# Designing a nanobody against a RidA family protein

RidA family protein, the target: MTTQRLTRVPAPVVPGISDSVIDTATGLVYVSGVYVPVPEDFARSTELTFRALEEALVRAGTDLSHLVRVNVYVKHLDEEKLQTYRRVRDSIISAEHMPASTLVGVHSLYNHATIEIDAIAVL

Starting nanobody, the binder: QVQLVESGGGLVQAGGSLRLSCAASGYTDSVRIYGWFRQAPGKEREGVAAMLTSNGETLYADSVKGRFTISRDKGKNTVYLQMDSLKPEDTATYYCAALIGSYTEGGYFQWGQGTQVTVSS

Computed backbone of the complex, before any changes:
């Protein structure tokens, strides 16, 4: 058993953020917001962002079936985007593994992204 | 530490074709996305095409689907944008871009200097 409580998965290139942080005492994993800034197609961007989240979870030693909570940030949220997000989410996360969720609209996201997701998971 | 240099812009008649090149150098193993953006005078810069380095998947803005193709030659560290069936609306400065590092805020876009594409009617 390690004496170090937090394990940090660093961003590969740029300092100033961890891609995730693991609390070894609780098994909780805190994942930085992920986004995939590609040409506009909100359904596809949403799918790719869930894939980026999955990649981050795997690097931390867990997966999408161990999500506890997500926070979802959607640029200029409207009804069409909400319904699109829900369809894509449901195609990727099974009903018995659905996390707690907050979804909000925002004015802008970094690097021209249209959707960003952060998460808490368990090992 | 990634440098991007575009070439291949120019003047072309509507219906014509151009191929843009982007020579990438430096620590290119850190690149997650190669992309092409464009900006017309008085308009916001917009994404045109992207390629994910993890699996080679390509994505396009609706306005260019079926007409533009992004491709990459790993051996030459060069990314291309083949532009066919060009329209006057495609007139813009085209920028090569690379997303470096990660899909978190610890990643960033590196930009080329841009190359002009002008499509006459």
């Amino acid at each position: 058993m390690t004496t170090q409580r937090l394990t940090r998965v660093p961003a590969p290139v740029v300092p100033g953020i961890s891609d995730s942080v693991i609390d070894t005492a609780t098994g909780l994993v805190y994942v930085s917001g992920v986004y995939v800034p590609v040409p506009e197609d909100f359904a596809r961007s949403t799918e790719l962002t869930f894939r980026a989240l999955e990649e981050a979870l795997v690097r931390a030693g867990t997966d999408l079936s161990h999500l506890v909570r997500v926070n979802v940030y959607v640029k200029h949220l409207d009804e069409e985007k909400l319904q699109t997000y829900r369809r894509v989410r449901d195609s990727i996360i099974s009903a018995e593994h659905m996390p707690a969720s907050t979804l909000v609209g925002v004015h802008s996201l970094y690097n021209h992204a249209t959707i960003e997701i952060d998460a808490i998971a368990v090992l | 530490q990634v440098q991007l240099v575009e070439s291949g812009g120019g003047l072309v008649q509507a219906g014509g074709s151009l191929r843009l090149s982007c020579a990438a150098s430096g620590y290119t193993d850190s690149v997650r996305i190669y992309g092409w953006f464009r900006q017309a005078p008085g308009k916001e810069r917009e994404g045109v095409a992207a390629m994910l380095t993890s699996n080679g998947e390509t994505l396009y803005a609706d306005s260019v689907k079926g007409r533009f193709t992004i491709s990459r030659d790993k051996g030459k560290n060069t990314v291309y944008l083949q532009m066919d069936s060009l329209k006057p609306e495609d007139t813009a400065t085209y920028y090569c871009a690379a997303l470096i590092g990660s899909y978190t805020e610890g990643g960033y876009f590196q930009w080329g200097q841009g190359t002009q594409v002008t499509v006459s009617s």

All structures and binding effects described here were computed, not measured.

## Tryptophan in place of Phe109

Tryptophan in place of the binder's CDR3 residue Phe109 was predicted to improve binding. Both rings lay against target Pro37 and Asn111, but tryptophan, with its ring NH, also hydrogen-bonded to the Asn111 backbone. Binder Gly107 gained a bond to Asn111 too. These gains apparently outweighed lost hydrogen bonds to target Asp19, and the variant became the reference, the design to beat.

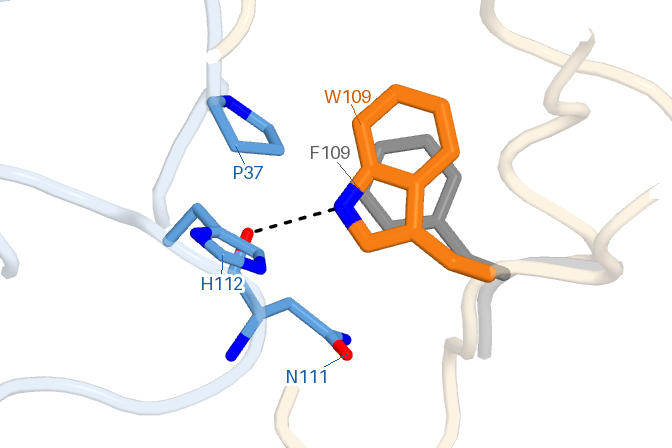
Tryptophan (orange) in place of Phe109 (gray), with target Pro37, Asn111 and His112 in blue. Each close-up shows one of several predicted models, with close polar atoms joined by dashes; the text follows the consensus of the predictions, so the two can differ.

## Threonine in place of Ser102, methionine in place of Tyr103

These CDR3 swaps together came out far behind in the prediction. Threonine hydrogen-bonded to target Asp19, which serine only grazed. Methionine kept tyrosine's backbone bond to target Tyr35 and its contact with Ala52, but lost the packing against Tyr35 and Val36. Losing the ring may have been costly, though neither swap was tested alone.

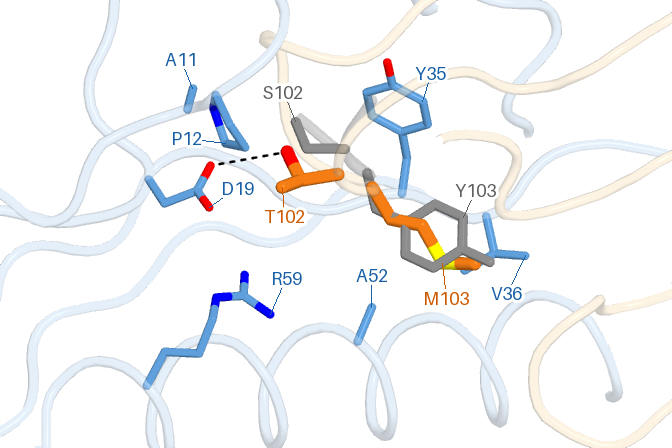
Threonine and methionine in place of Ser102 and Tyr103, with target Asp19, Tyr35, Val36 and Ala52.

## Leucine in place of Ile33, asparagine in place of Ser102

Combining these CDR1 and CDR3 swaps was predicted to impair binding. Asparagine gained contact with target Pro12 and a hydrogen bond to Asp19, while leucine only skimmed target Pro37, where isoleucine had rested. Looser nonpolar packing may have offset the polar gain.

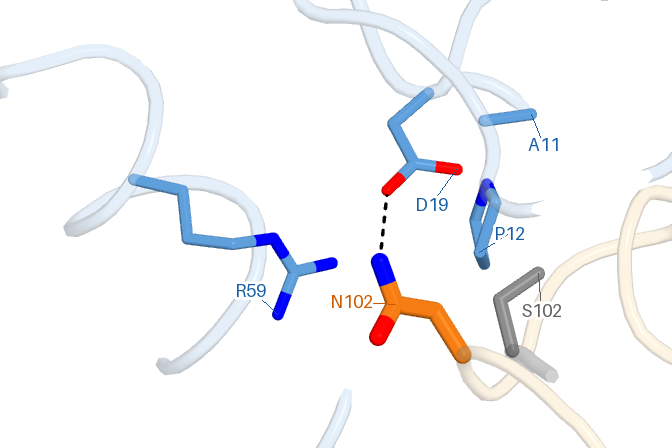
Asparagine in place of Ser102, with target Pro12 and Asp19.

## Threonine in place of Ile33

With threonine in place of Ile33, the variant fell far behind in the prediction. The smaller, more polar side chain lost target Pro37 and found no steady partner, and binder Gly107 lost its bond to target Asn111. New salt bridges to target Arg51 and Asp41 evidently did not compensate.

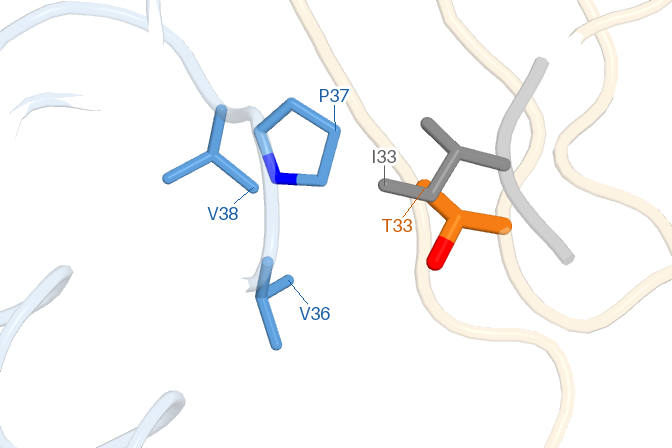
Threonine in place of Ile33, with target Val36, Pro37 and Val38.

## Glycine in place of Thr104, alanine in place of Glu105

This CDR3 pair came out ahead in the prediction. Threonine had touched target Ser32, and glutamate target Ile17. Their replacements instead formed backbone-to-backbone hydrogen bonds, glycine with target Tyr35 and alanine with target Gly33, while binder Tyr103 gave up its Tyr35 contacts. Smaller side chains plausibly let the main chain settle against the target. Both swaps entered the reference, their separate contributions unknown.

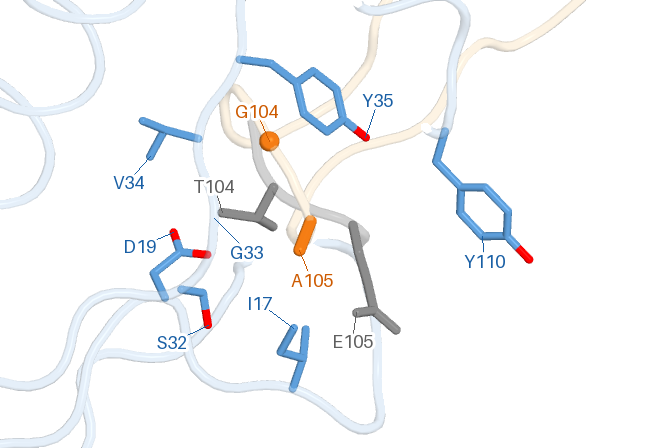
Glycine and alanine in place of Thr104 and Glu105, with target Ile17, Ser32, Gly33 and Tyr35.

## Isoleucine in place of Leu99

Isoleucine in place of Leu99, in CDR3, was predicted to impair binding greatly. Either isomer touched target Pro37, but binder Ile33 now lost that proline, and binder Gly107 lost its bond to target Asn111. Branching closer to the backbone may have disturbed these neighbors.

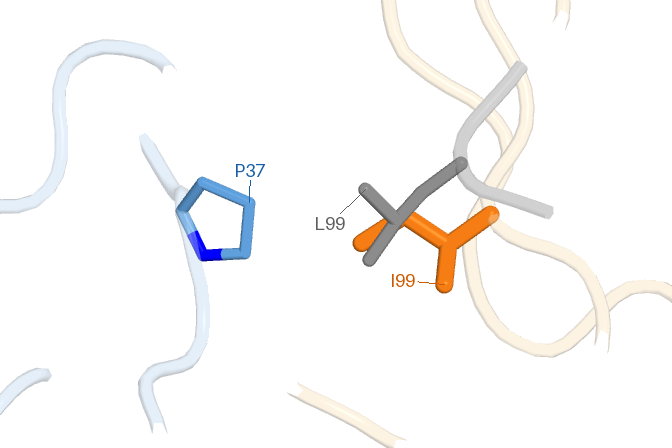
Isoleucine in place of Leu99, with target Pro37.

## Phenylalanine in place of Leu99

Phenylalanine at the same position was predicted to improve binding. It kept leucine's contact with target Pro37 and also reached Tyr35 and Asn111, suggesting that a broad, flat ring filled this space better. The swap was carried into the reference.

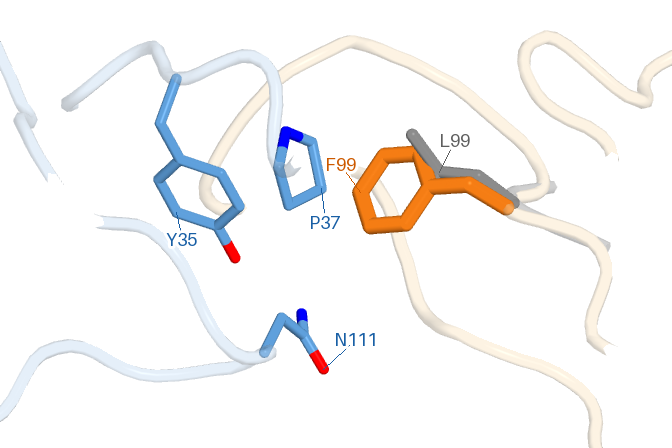
Phenylalanine in place of Leu99, with target Tyr35, Pro37 and Asn111.

## Serine in place of Leu52, arginine in place of Gly101

The prediction put this variant far behind. In the reference, CDR2 Leu52 had leaned on target Leu48, and CDR3 Gly101 had brushed target Val13. The variant could not be placed reliably on the target, so its contacts offered no explanation. Lost nonpolar packing and crowding by arginine both remained possible.

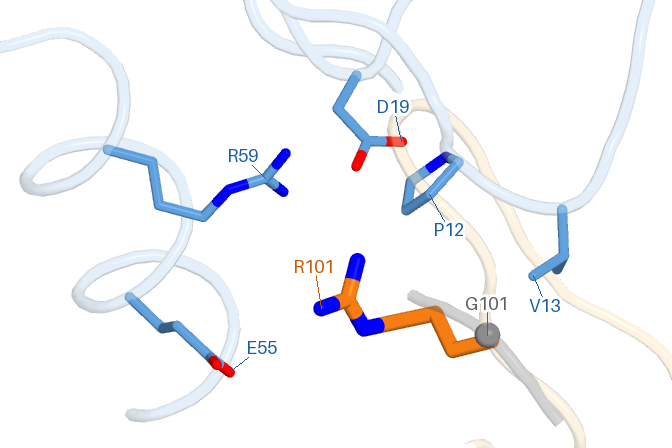
Arginine in place of Gly101, overlaid on the reference pose, with target Val13, Asp19, Glu55 and Arg59.

## Leucine in place of Ile33, alanine in place of Gly104

Together, these swaps were predicted to impair binding. Leucine this time met target Pro37 and Val38, but alanine lost glycine's bonding to target Tyr35, and binder Ala105 parted from target Gly33. Although backbone bonds formed elsewhere, the added methyl may have hindered the loop's close fit. Its effect could not be separated from leucine's.

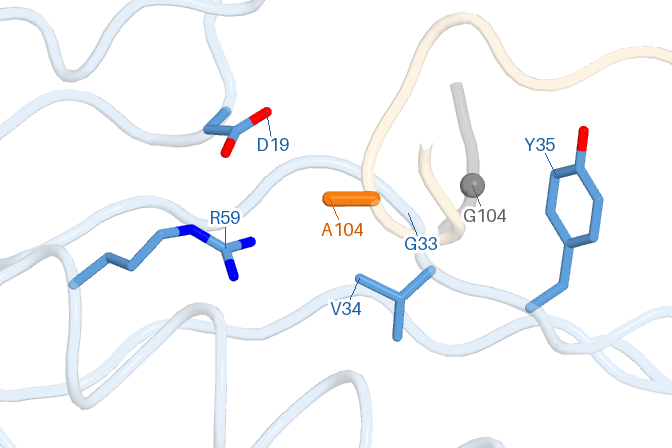
Alanine in place of Gly104, with target Asp19, Gly33, Val34 and Tyr35.

## Serine in place of Leu59, glutamate in place of Tyr103

These CDR2 and CDR3 swaps left the variant far behind in the prediction. Serine traded leucine's packing against target Val38 and Arg44 for a hydrogen bond to Asp41. Glutamate lost tyrosine's contacts with target Val36 and Ala52 and sat near Glu55, another negative charge. The binder shifted, and its Arg32 lost the salt bridge to that glutamate. Repulsion and lost packing may both have contributed.

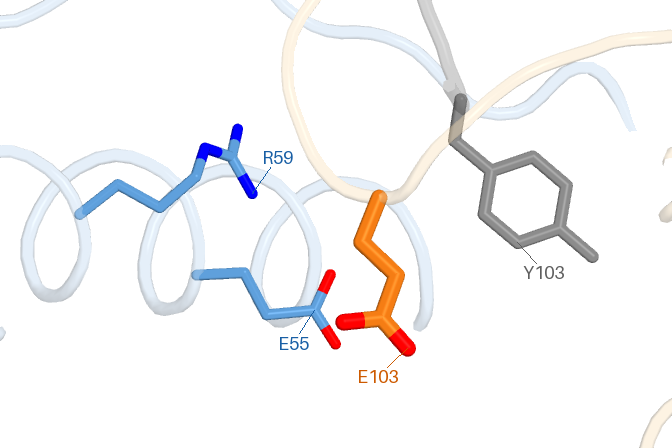
Glutamate in place of Tyr103, with the reference overlaid on the new pose beside target Glu55 and Arg59.

## Alanine in place of Gly107

Alanine in place of CDR3 Gly107 came out behind in the prediction. The backbone bond to target Asn111 survived, but binder Gly104 lost its bonding to target Tyr35. Binder Ser102 also lost a bond to target Asp19 that the reference had regained. The methyl probably acted indirectly, by reshaping the loop.

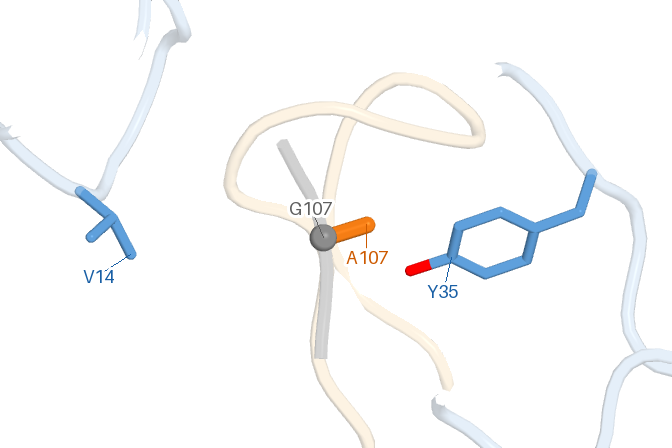
Alanine in place of Gly107, with target Val14 and Tyr35.

## Lysine in place of Tyr103

Lysine in place of Tyr103 was predicted to impair binding severely. Where tyrosine had covered target Val36 and Ala52, lysine merely grazed Arg59. The salt bridge to target Glu55 also disappeared, as did hydrogen bonds from binder Ser102 and Gly104. This lone swap suggested that the nonpolar patch suited a ring much better than a flexible, charged chain.

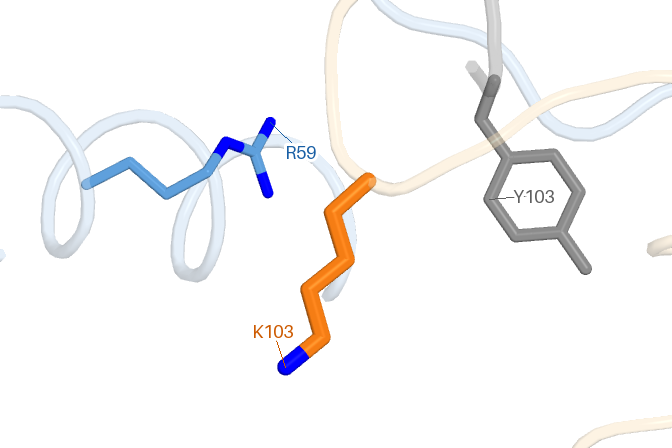
Lysine in place of Tyr103, with the reference overlaid on the new pose beside target Arg59.

## Phenylalanine in place of Ala105

Predicted binding was essentially unchanged with phenylalanine in place of Ala105. The ring reached target Tyr110, but alanine's backbone bond to target Gly33 was lost, along with the backbone pairing of binder Gly104 and target Tyr35. Gains and losses seemed to cancel, and the reference kept alanine.

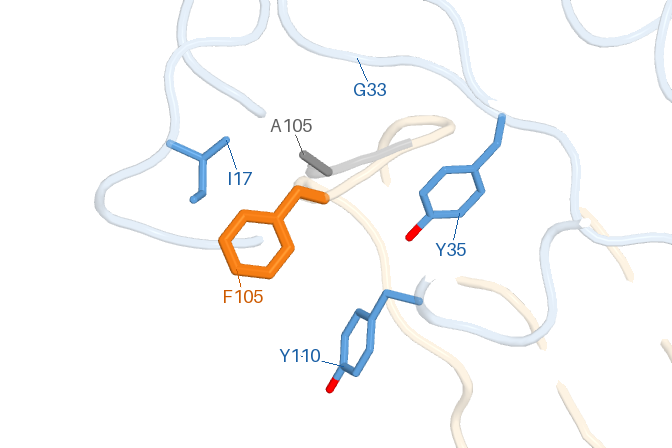
Phenylalanine in place of Ala105, with target Gly33, Tyr35 and Tyr110.

## Histidine in place of Tyr108

Histidine in place of CDR3 Tyr108 came out about level in the prediction. Tyrosine had rested against target Val13, whereas histidine only skirted Val13, Val14 and Asn111. That packing apparently mattered little, and tyrosine stayed.

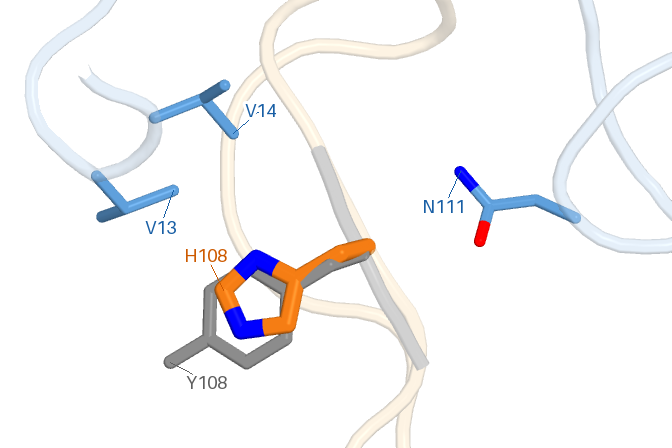
Histidine in place of Tyr108, with target Val13, Val14 and Asn111.

## Aspartate in place of Phe99

Aspartate in place of Phe99 was predicted to impair binding sharply. The ring's contacts with target Tyr35, Pro37 and Asn111 vanished with no steady replacement, and the binder shifted, losing its salt bridge to target Glu55. A short, charged side chain was presumably a poor match for this largely nonpolar surface.

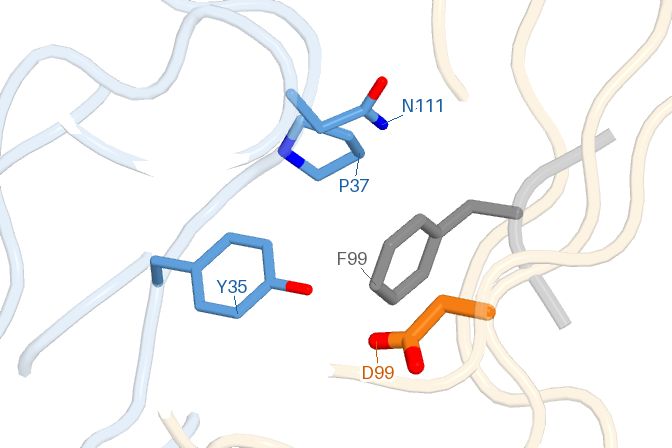
Aspartate in place of Phe99, with target Tyr35, Pro37 and Asn111.

## The final design and what the target favored

The best design carried phenylalanine in place of Leu99, glycine in place of Thr104, alanine in place of Glu105 and tryptophan in place of Phe109. It came out far ahead of the starting nanobody in the prediction, with a confidently modelled interface.

Final nanobody: QVQLVESGGGLVQAGGSLRLSCAASGYTDSVRIYGWFRQAPGKEREGVAAMLTSNGETLYADSVKGRFTISRDKGKNTVYLQMDSLKPEDTATYYCAAFIGSYGAGGYWQWGQGTQVTVSS

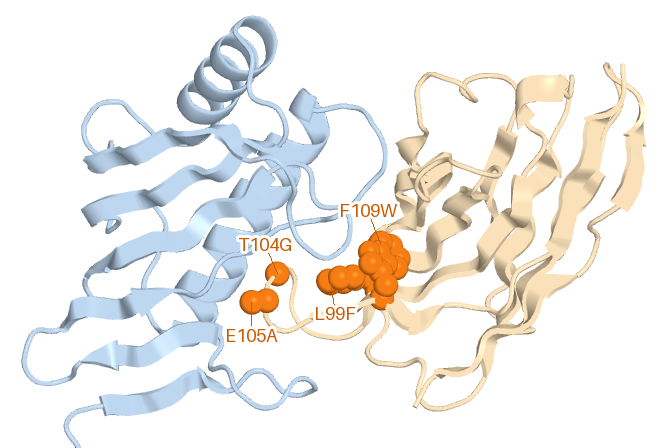
The final complex, with the target pale blue, the binder pale orange and the changed side chains as orange spheres.

The predictions favored large nonpolar side chains around target Pro37: isoleucine at binder position 33, phenylalanine at 99 and, at 109, a tryptophan that also hydrogen-bonded to target Asn111. They favored tyrosine at binder position 103, against target Val36 and Ala52, and glycines at binder positions 104 and 107, in a loop whose backbone bonded to target Gly33, Tyr35 and Asn111. Binder positions 105 and 108 each tolerated the alternative tried.

The best design also kept binder Leu52 and Leu59 and the salt bridges from binder Arg32 and Glu57 to target Glu55 and Arg44, though none was tested alone. The predictions disfavored charge at binder positions 99 and 103, branching near the backbone at 99, and a small polar residue at 33. Extra polar contacts elsewhere did not rescue variants that gave up this central packing.